Our target was the RsbT co-antagonist protein RsbRD N-terminal domain-containing protein from Desulfobulbaceae.

Target sequence: MTLEQFLAENKGELQDRWVDRVLDSYAGDAATIFKGEQDRFANPVGYNTRHTLTAIYSLLFDQPEVDLQRLKAELETFIKIRAVQTFTPASAVGFIYDLKAVVRHAVGKQRDLTVSQEEWANFHDTLDQLALVVFDLYMASRERLFQAHLNEIKTMNHMLTKHGCPSAGLVDKTTQLMADVQPLHTQSNEAR

Starting minibinder: MSEKSISFELLEEAIAAYSGLSADEFDEEAIEKAKALLEQLAKYDLIDEETFEKLISKVEKLSQ

Predicted starting complex, target first:
């Protein structure tokens, strides 16, 4: 039996182990809920993770050819949702390496399976290339969030500067006088 | 226009991808999915408060 055959024939078990390992990266109670609750409205994080990783696995290992367009779309979706979370970059993209660990453990327990060095090299090269794509997608998503925040700051500063807003000076005076200050509210009404 | 797109763009893409709809075609189910996602992230401290407040406010506006 080849590694390719093993991955396809055992996909249900390997998909479940991958999902569980990725969800175990969340702290305590969160991991338990995310793994256990099946309702997509009660558990959107767990549902999305299971649905997406299951699809990615099948696209990689249960298809005669890799549909790169669908694979990229599933990765983009998953990464965008992770990018709004408080992950470090390594943690956000680390789910690819979780699959390496799952497969290595499963192969090690299969006594009648011998995987050649070439089969391992191809498997690792595929996942390494995927991890680099994931890294780029994550960084692109984080950059969009940063640019959105930067543009809000720029717009706020432009409006304050354009109106000659006493709120900049009044914020300073508000720190000093606290009880006298209502000018941002008043200026917002006037600036309209 | 670009101002609004940039500040909402990441969430709109995530909602659209999660619900299978474009950002311009949000229905009530897609909005409820987005609210549920954001609320679960906040419940488990997986999203910072400022980002959560911005995103949940925009999602709630879509439901009106």

All structures and binding effects here are model predictions, and experiments might show something different.

The first mutant was D45S, in a binder loop where the aspartate only grazed the target's T86. In our computational screen, it was predicted to leave binding about unchanged, and it was not kept. Serine brushed T86 just as lightly, so the charge there probably mattered little.

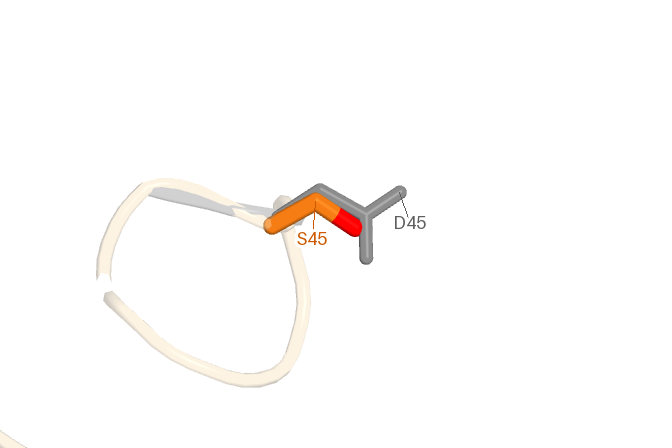
D45S, with the old side chain gray and the new one orange; target residues, blue in close-ups, are too distant to appear here. Dashes in these pictures mark polar contacts in a single prediction; the text follows the consensus of the predictions, so the two can differ.

Next came E13D, which shortened a glutamate on the binder's first helix that had no consistent target contact. The predicted verdict on binding was steady, so the starting design stayed. Aspartate found no lasting partner either, which likely explained the tie.

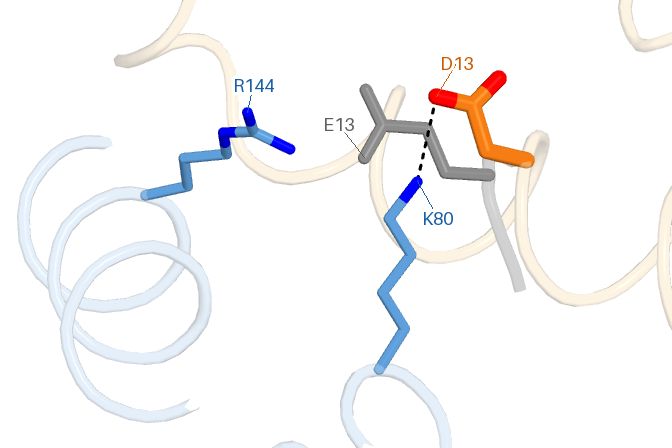
E13D with the target's K80 and R144.

On the binder's second helix, L37A trimmed a leucine that lay against the target's P44 and I81. After this mutation, the binder was expected to lose affinity relative to the best design so far. Alanine still reached P44 but not I81. The binder shifted, bringing its L10 onto the target's L145 and its Y18 onto the target's V84, apparently without making up for the lost hydrophobic packing.

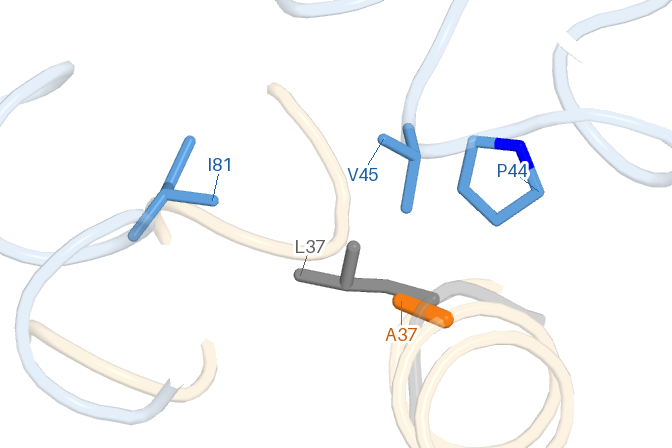
L37A with the target's P44, V45 and I81.

One turn along, Q40W replaced a glutamine that nestled against the target's F34, N43, P44 and V45, hydrogen bonding to N43 and the backbone of V45. This mutant was predicted to bind far more weakly than the best design so far. It could not be placed reliably on the target. Tryptophan was probably a poor fit, unable to reproduce the amide's hydrogen bonds.

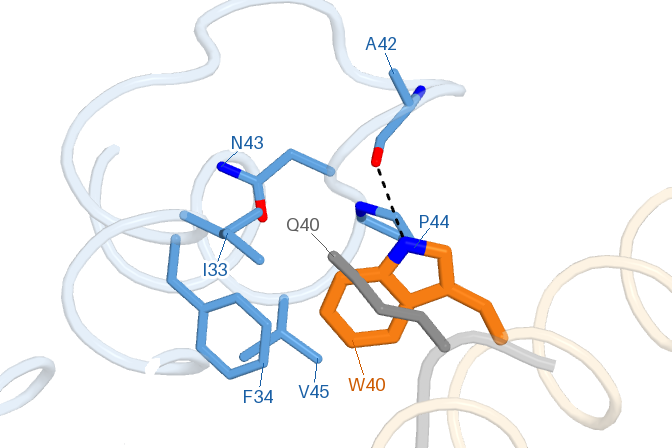
Q40W with target residues including F34, N43, P44 and V45.

L46P changed a binder loop leucine that touched the target's Y26 and F34 and shared a backbone-to-backbone hydrogen bond with its T86. Modelled binding with proline worsened greatly. No trustworthy bound arrangement emerged. Proline restricts the backbone and lacks an amide hydrogen, so it may have disturbed both the loop's hydrogen bonding and its fit against the aromatic rings.

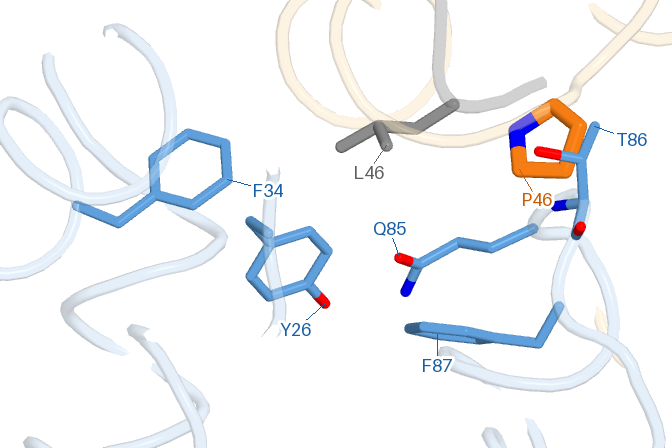
L46P laid onto the earlier design's pose, with the target's Y26, F34, Q85, T86 and F87.

On the binder's third helix, K54I removed a lysine that formed a salt bridge with the target's E152. The prediction flagged it as making little difference to affinity, and lysine stayed. Isoleucine lay against the target's H149 and E152, while the binder's E50 and T51 also picked up H149. Those contacts may have offset the loss, or the bridge may have been worth little.

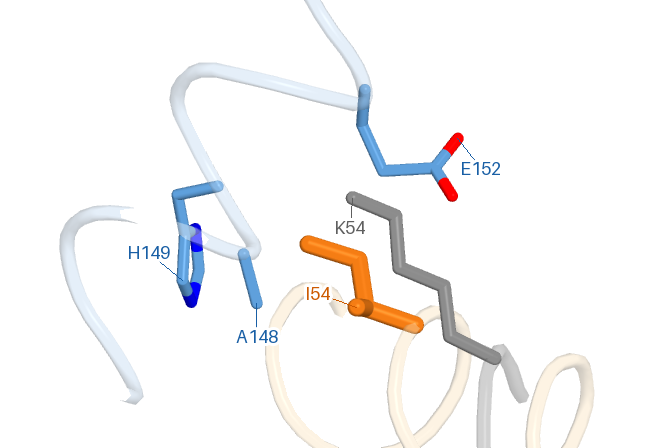
K54I with the target's A148, H149 and E152.

E32K reversed a charge on the binder's second helix, where glutamate only skimmed the target's F41. In our screen, it was predicted to strengthen binding, and this became the best design so far. Lysine settled against F41, plausibly because its long, positively tipped chain suited an aromatic ring. The whole binder also moved: its M1 met the target's F146 and H149, and its E3 formed a salt bridge with the target's R142. Meanwhile, binder K33 and K54 came away from target R40 and E152, respectively. The gain may therefore have reflected more than the local contact.

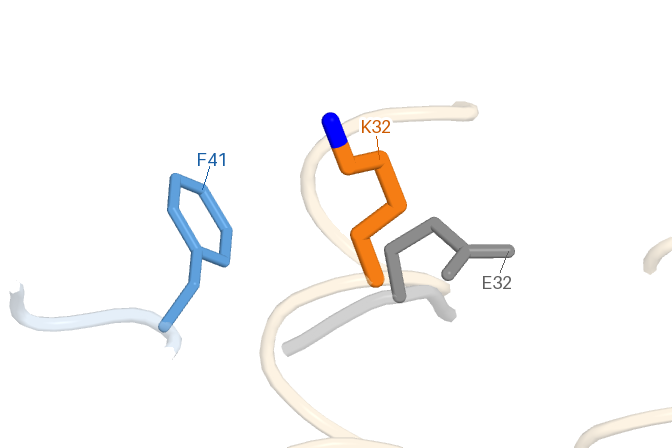
E32K with the target's F41, the old binder laid onto the new pose.

With K32 carried forward, Q40L revisited the binder's glutamine, which now hydrogen bonded to the target's A42 backbone as well as N43 and V45. The computed verdict was much worse binding. As with tryptophan, no dependable pose was found. Leucine is close to glutamine in size, so the two mutants together pointed to the missing hydrogen bonds more than to bulk.

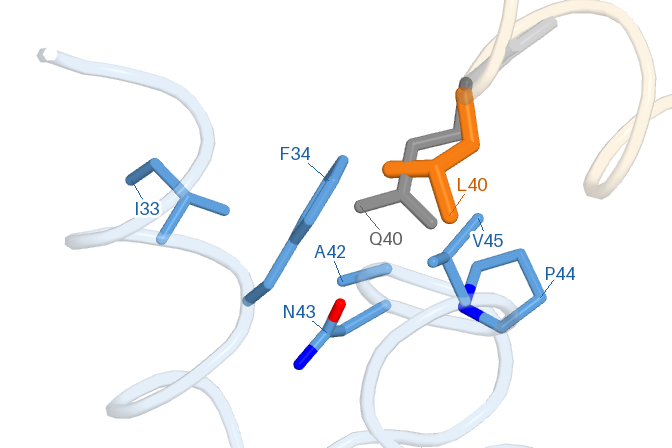
Q40L laid onto the earlier design's pose, with target residues including F34, A42, N43 and V45.

A36E put an acid where a small binder alanine rested on the target's F41. Afterward, the binder showed a large predicted loss in affinity relative to the best design so far. Glutamate still touched F41, but the pose changed, and the binder's N-terminal contacts through M1 and E3 disappeared. A larger, charged group was probably hard to accommodate against that ring.

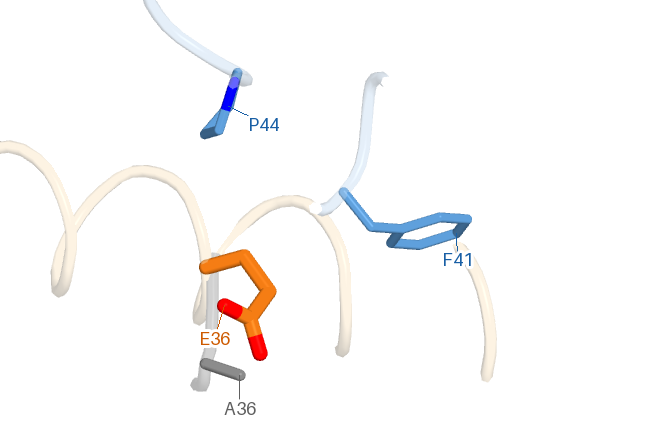
A36E with the target's F41 and P44, the old binder laid onto the new pose.

On the binder's first helix, A17H enlarged an alanine that sat against the target's T77. This mutant was expected to bind more weakly than the best design so far. Histidine held no stable contact, and the binder moved and lost those same N-terminal contacts. Presumably there was too little room for a ring.

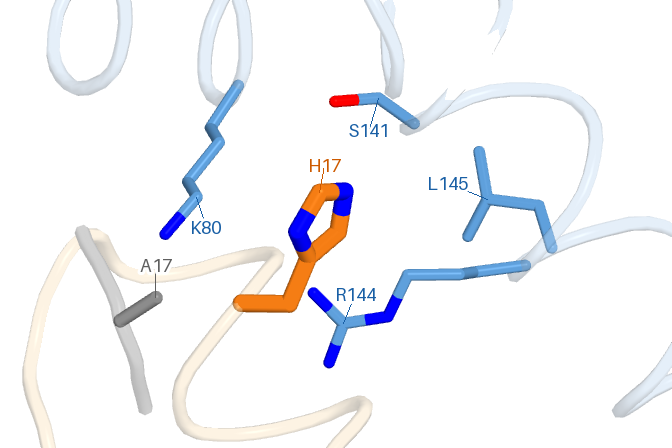
A17H with the target's K80, S141, R144 and L145, the old binder laid onto the new pose.

Next door, Y18N replaced a binder tyrosine that leaned on the target's P44 and N48. Predicted binding with asparagine worsened. The new side chain had no regular partner, perhaps being too short to span the gap, and the binder again shifted at the expense of its N-terminal contacts.

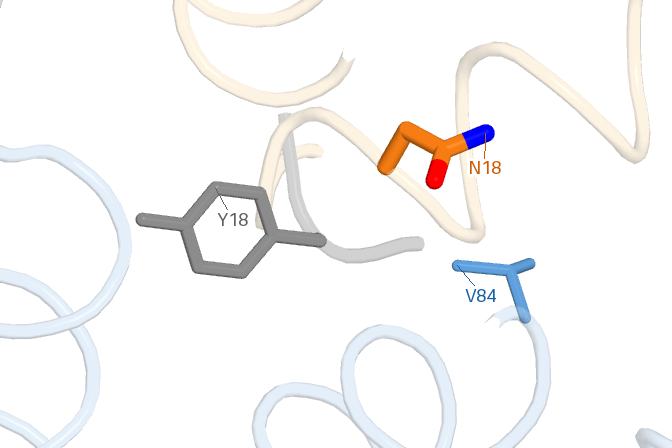
Y18N with the target's V84, the old binder laid onto the new pose.

L10D swapped in an acid for a first-helix leucine that touched the target's S141 and L145. It was flagged as a predicted affinity loss. In the altered pose, aspartate merely grazed the target's K80 and the N-terminal contacts were gone. A short, charged side chain was likely a poor partner for the target's nonpolar L145.

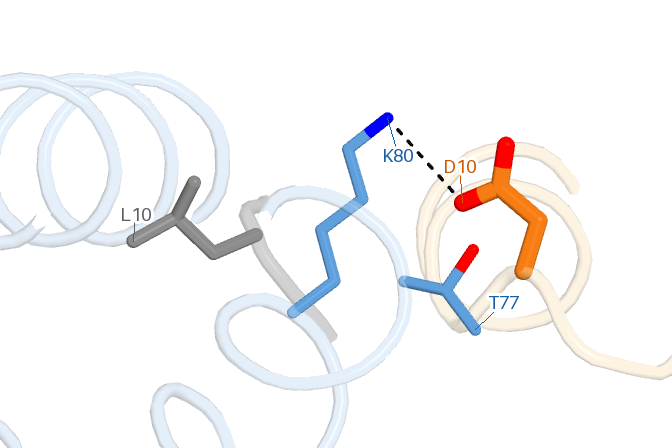
L10D with the target's T77 and K80, the old binder laid onto the new pose.

Y18A returned to the binder tyrosine on the target's P44 and N48, cutting it to a methyl group. Our screen predicted weaker binding. Alanine made no lasting contact and the binder shifted, suggesting that asparagine's problem had been more than polarity.

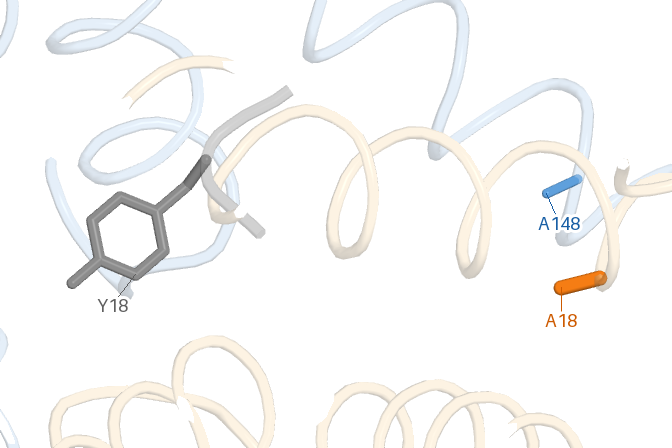
Y18A with the target's A148, the old binder laid onto the new pose.

Early in the binder's first helix, I6E replaced an isoleucine lying against the target's R142 and F146. The modelled verdict was that binding worsened. Glutamate formed no steady contact, even with the arginine. The binder rearranged, setting its K4, F8 and L11 against the target's H51, T77 and I81, which apparently did not compensate for the lost packing around F146.

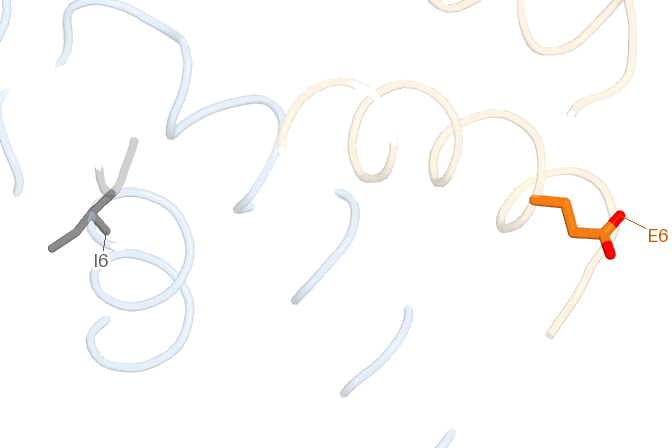
I6E, with no target residue close enough to be drawn.

Y18M put a flexible hydrophobic chain in place of the binder's ring on target P44 and N48. After this mutation, predicted affinity fell below that of the best design so far. Methionine reached the target's I81 instead, and the pose changed again. With all three replacements faring worse, tyrosine's broad ring, or perhaps its hydroxyl, seemed to matter.

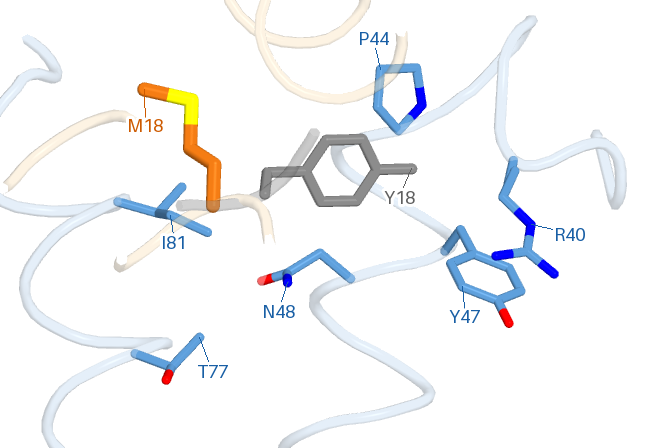
Y18M with target residues including P44, N48, T77 and I81.

E13D was then tried on the K32 design, where the binder's glutamate lay against the target's K80 and formed salt bridges with K80 and R144. This mutant was predicted to bind more strongly than the best design so far, and it was kept. Aspartate preserved both bridges. Binder L10 gained target R142 and binder A36 gained target P44, while binder M1 left F146 and binder E3 and I6 left R142. The shorter acid may have seated the helix better, though the contacts did not clearly explain the gain.

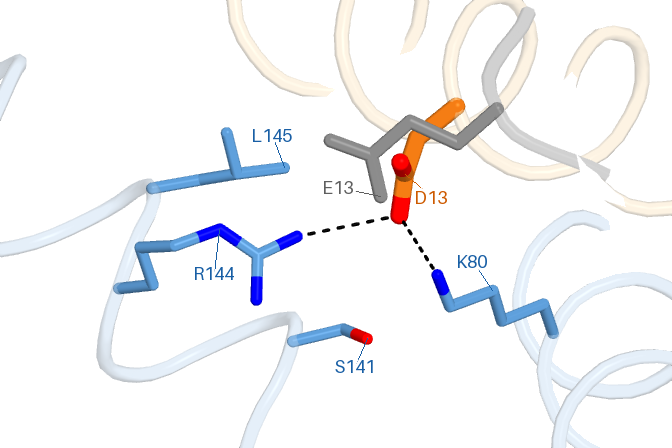
E13D with the target's K80, S141, R144 and L145.

The best design overall thus carried E32K and E13D. Its interface was modelled with confidence, and it was predicted to bind far better than the start.

Final sequence: MSEKSISFELLEDAIAAYSGLSADEFDEEAIKKAKALLEQLAKYDLIDEETFEKLISKVEKLSQ

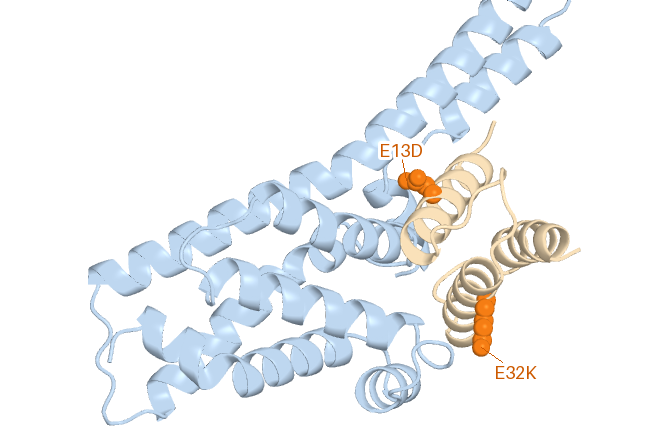
The final complex, with the target pale blue, the binder pale orange, and the E13D and E32K side chains as orange spheres.

So what did this target want? On the binder's second helix, the predictions favored glutamine at 40 for hydrogen bonds to target N43 and V45, leucine at 37 to reach target I81, and a small alanine at 36 with lysine at 32 against target F41. In the following loop, they favored leucine at 46 beside target Y26 and F34.

On the binder's first helix, they favored hydrophobic residues at 6 and 10 against target F146 and L145, a small residue at 17, and tyrosine at 18. Aspartate at 13, facing target K80 and R144, helped only once K32 was present, so a neutral mutation was worth revisiting after the pose moved.

Binder positions 45 and 54 tolerated the changes tried. The predictions argued against acids at 6, 10 or 36, a ring at 17, trimming 18 or 37, proline at 46, and trading the amide at 40 for a hydrophobic side chain.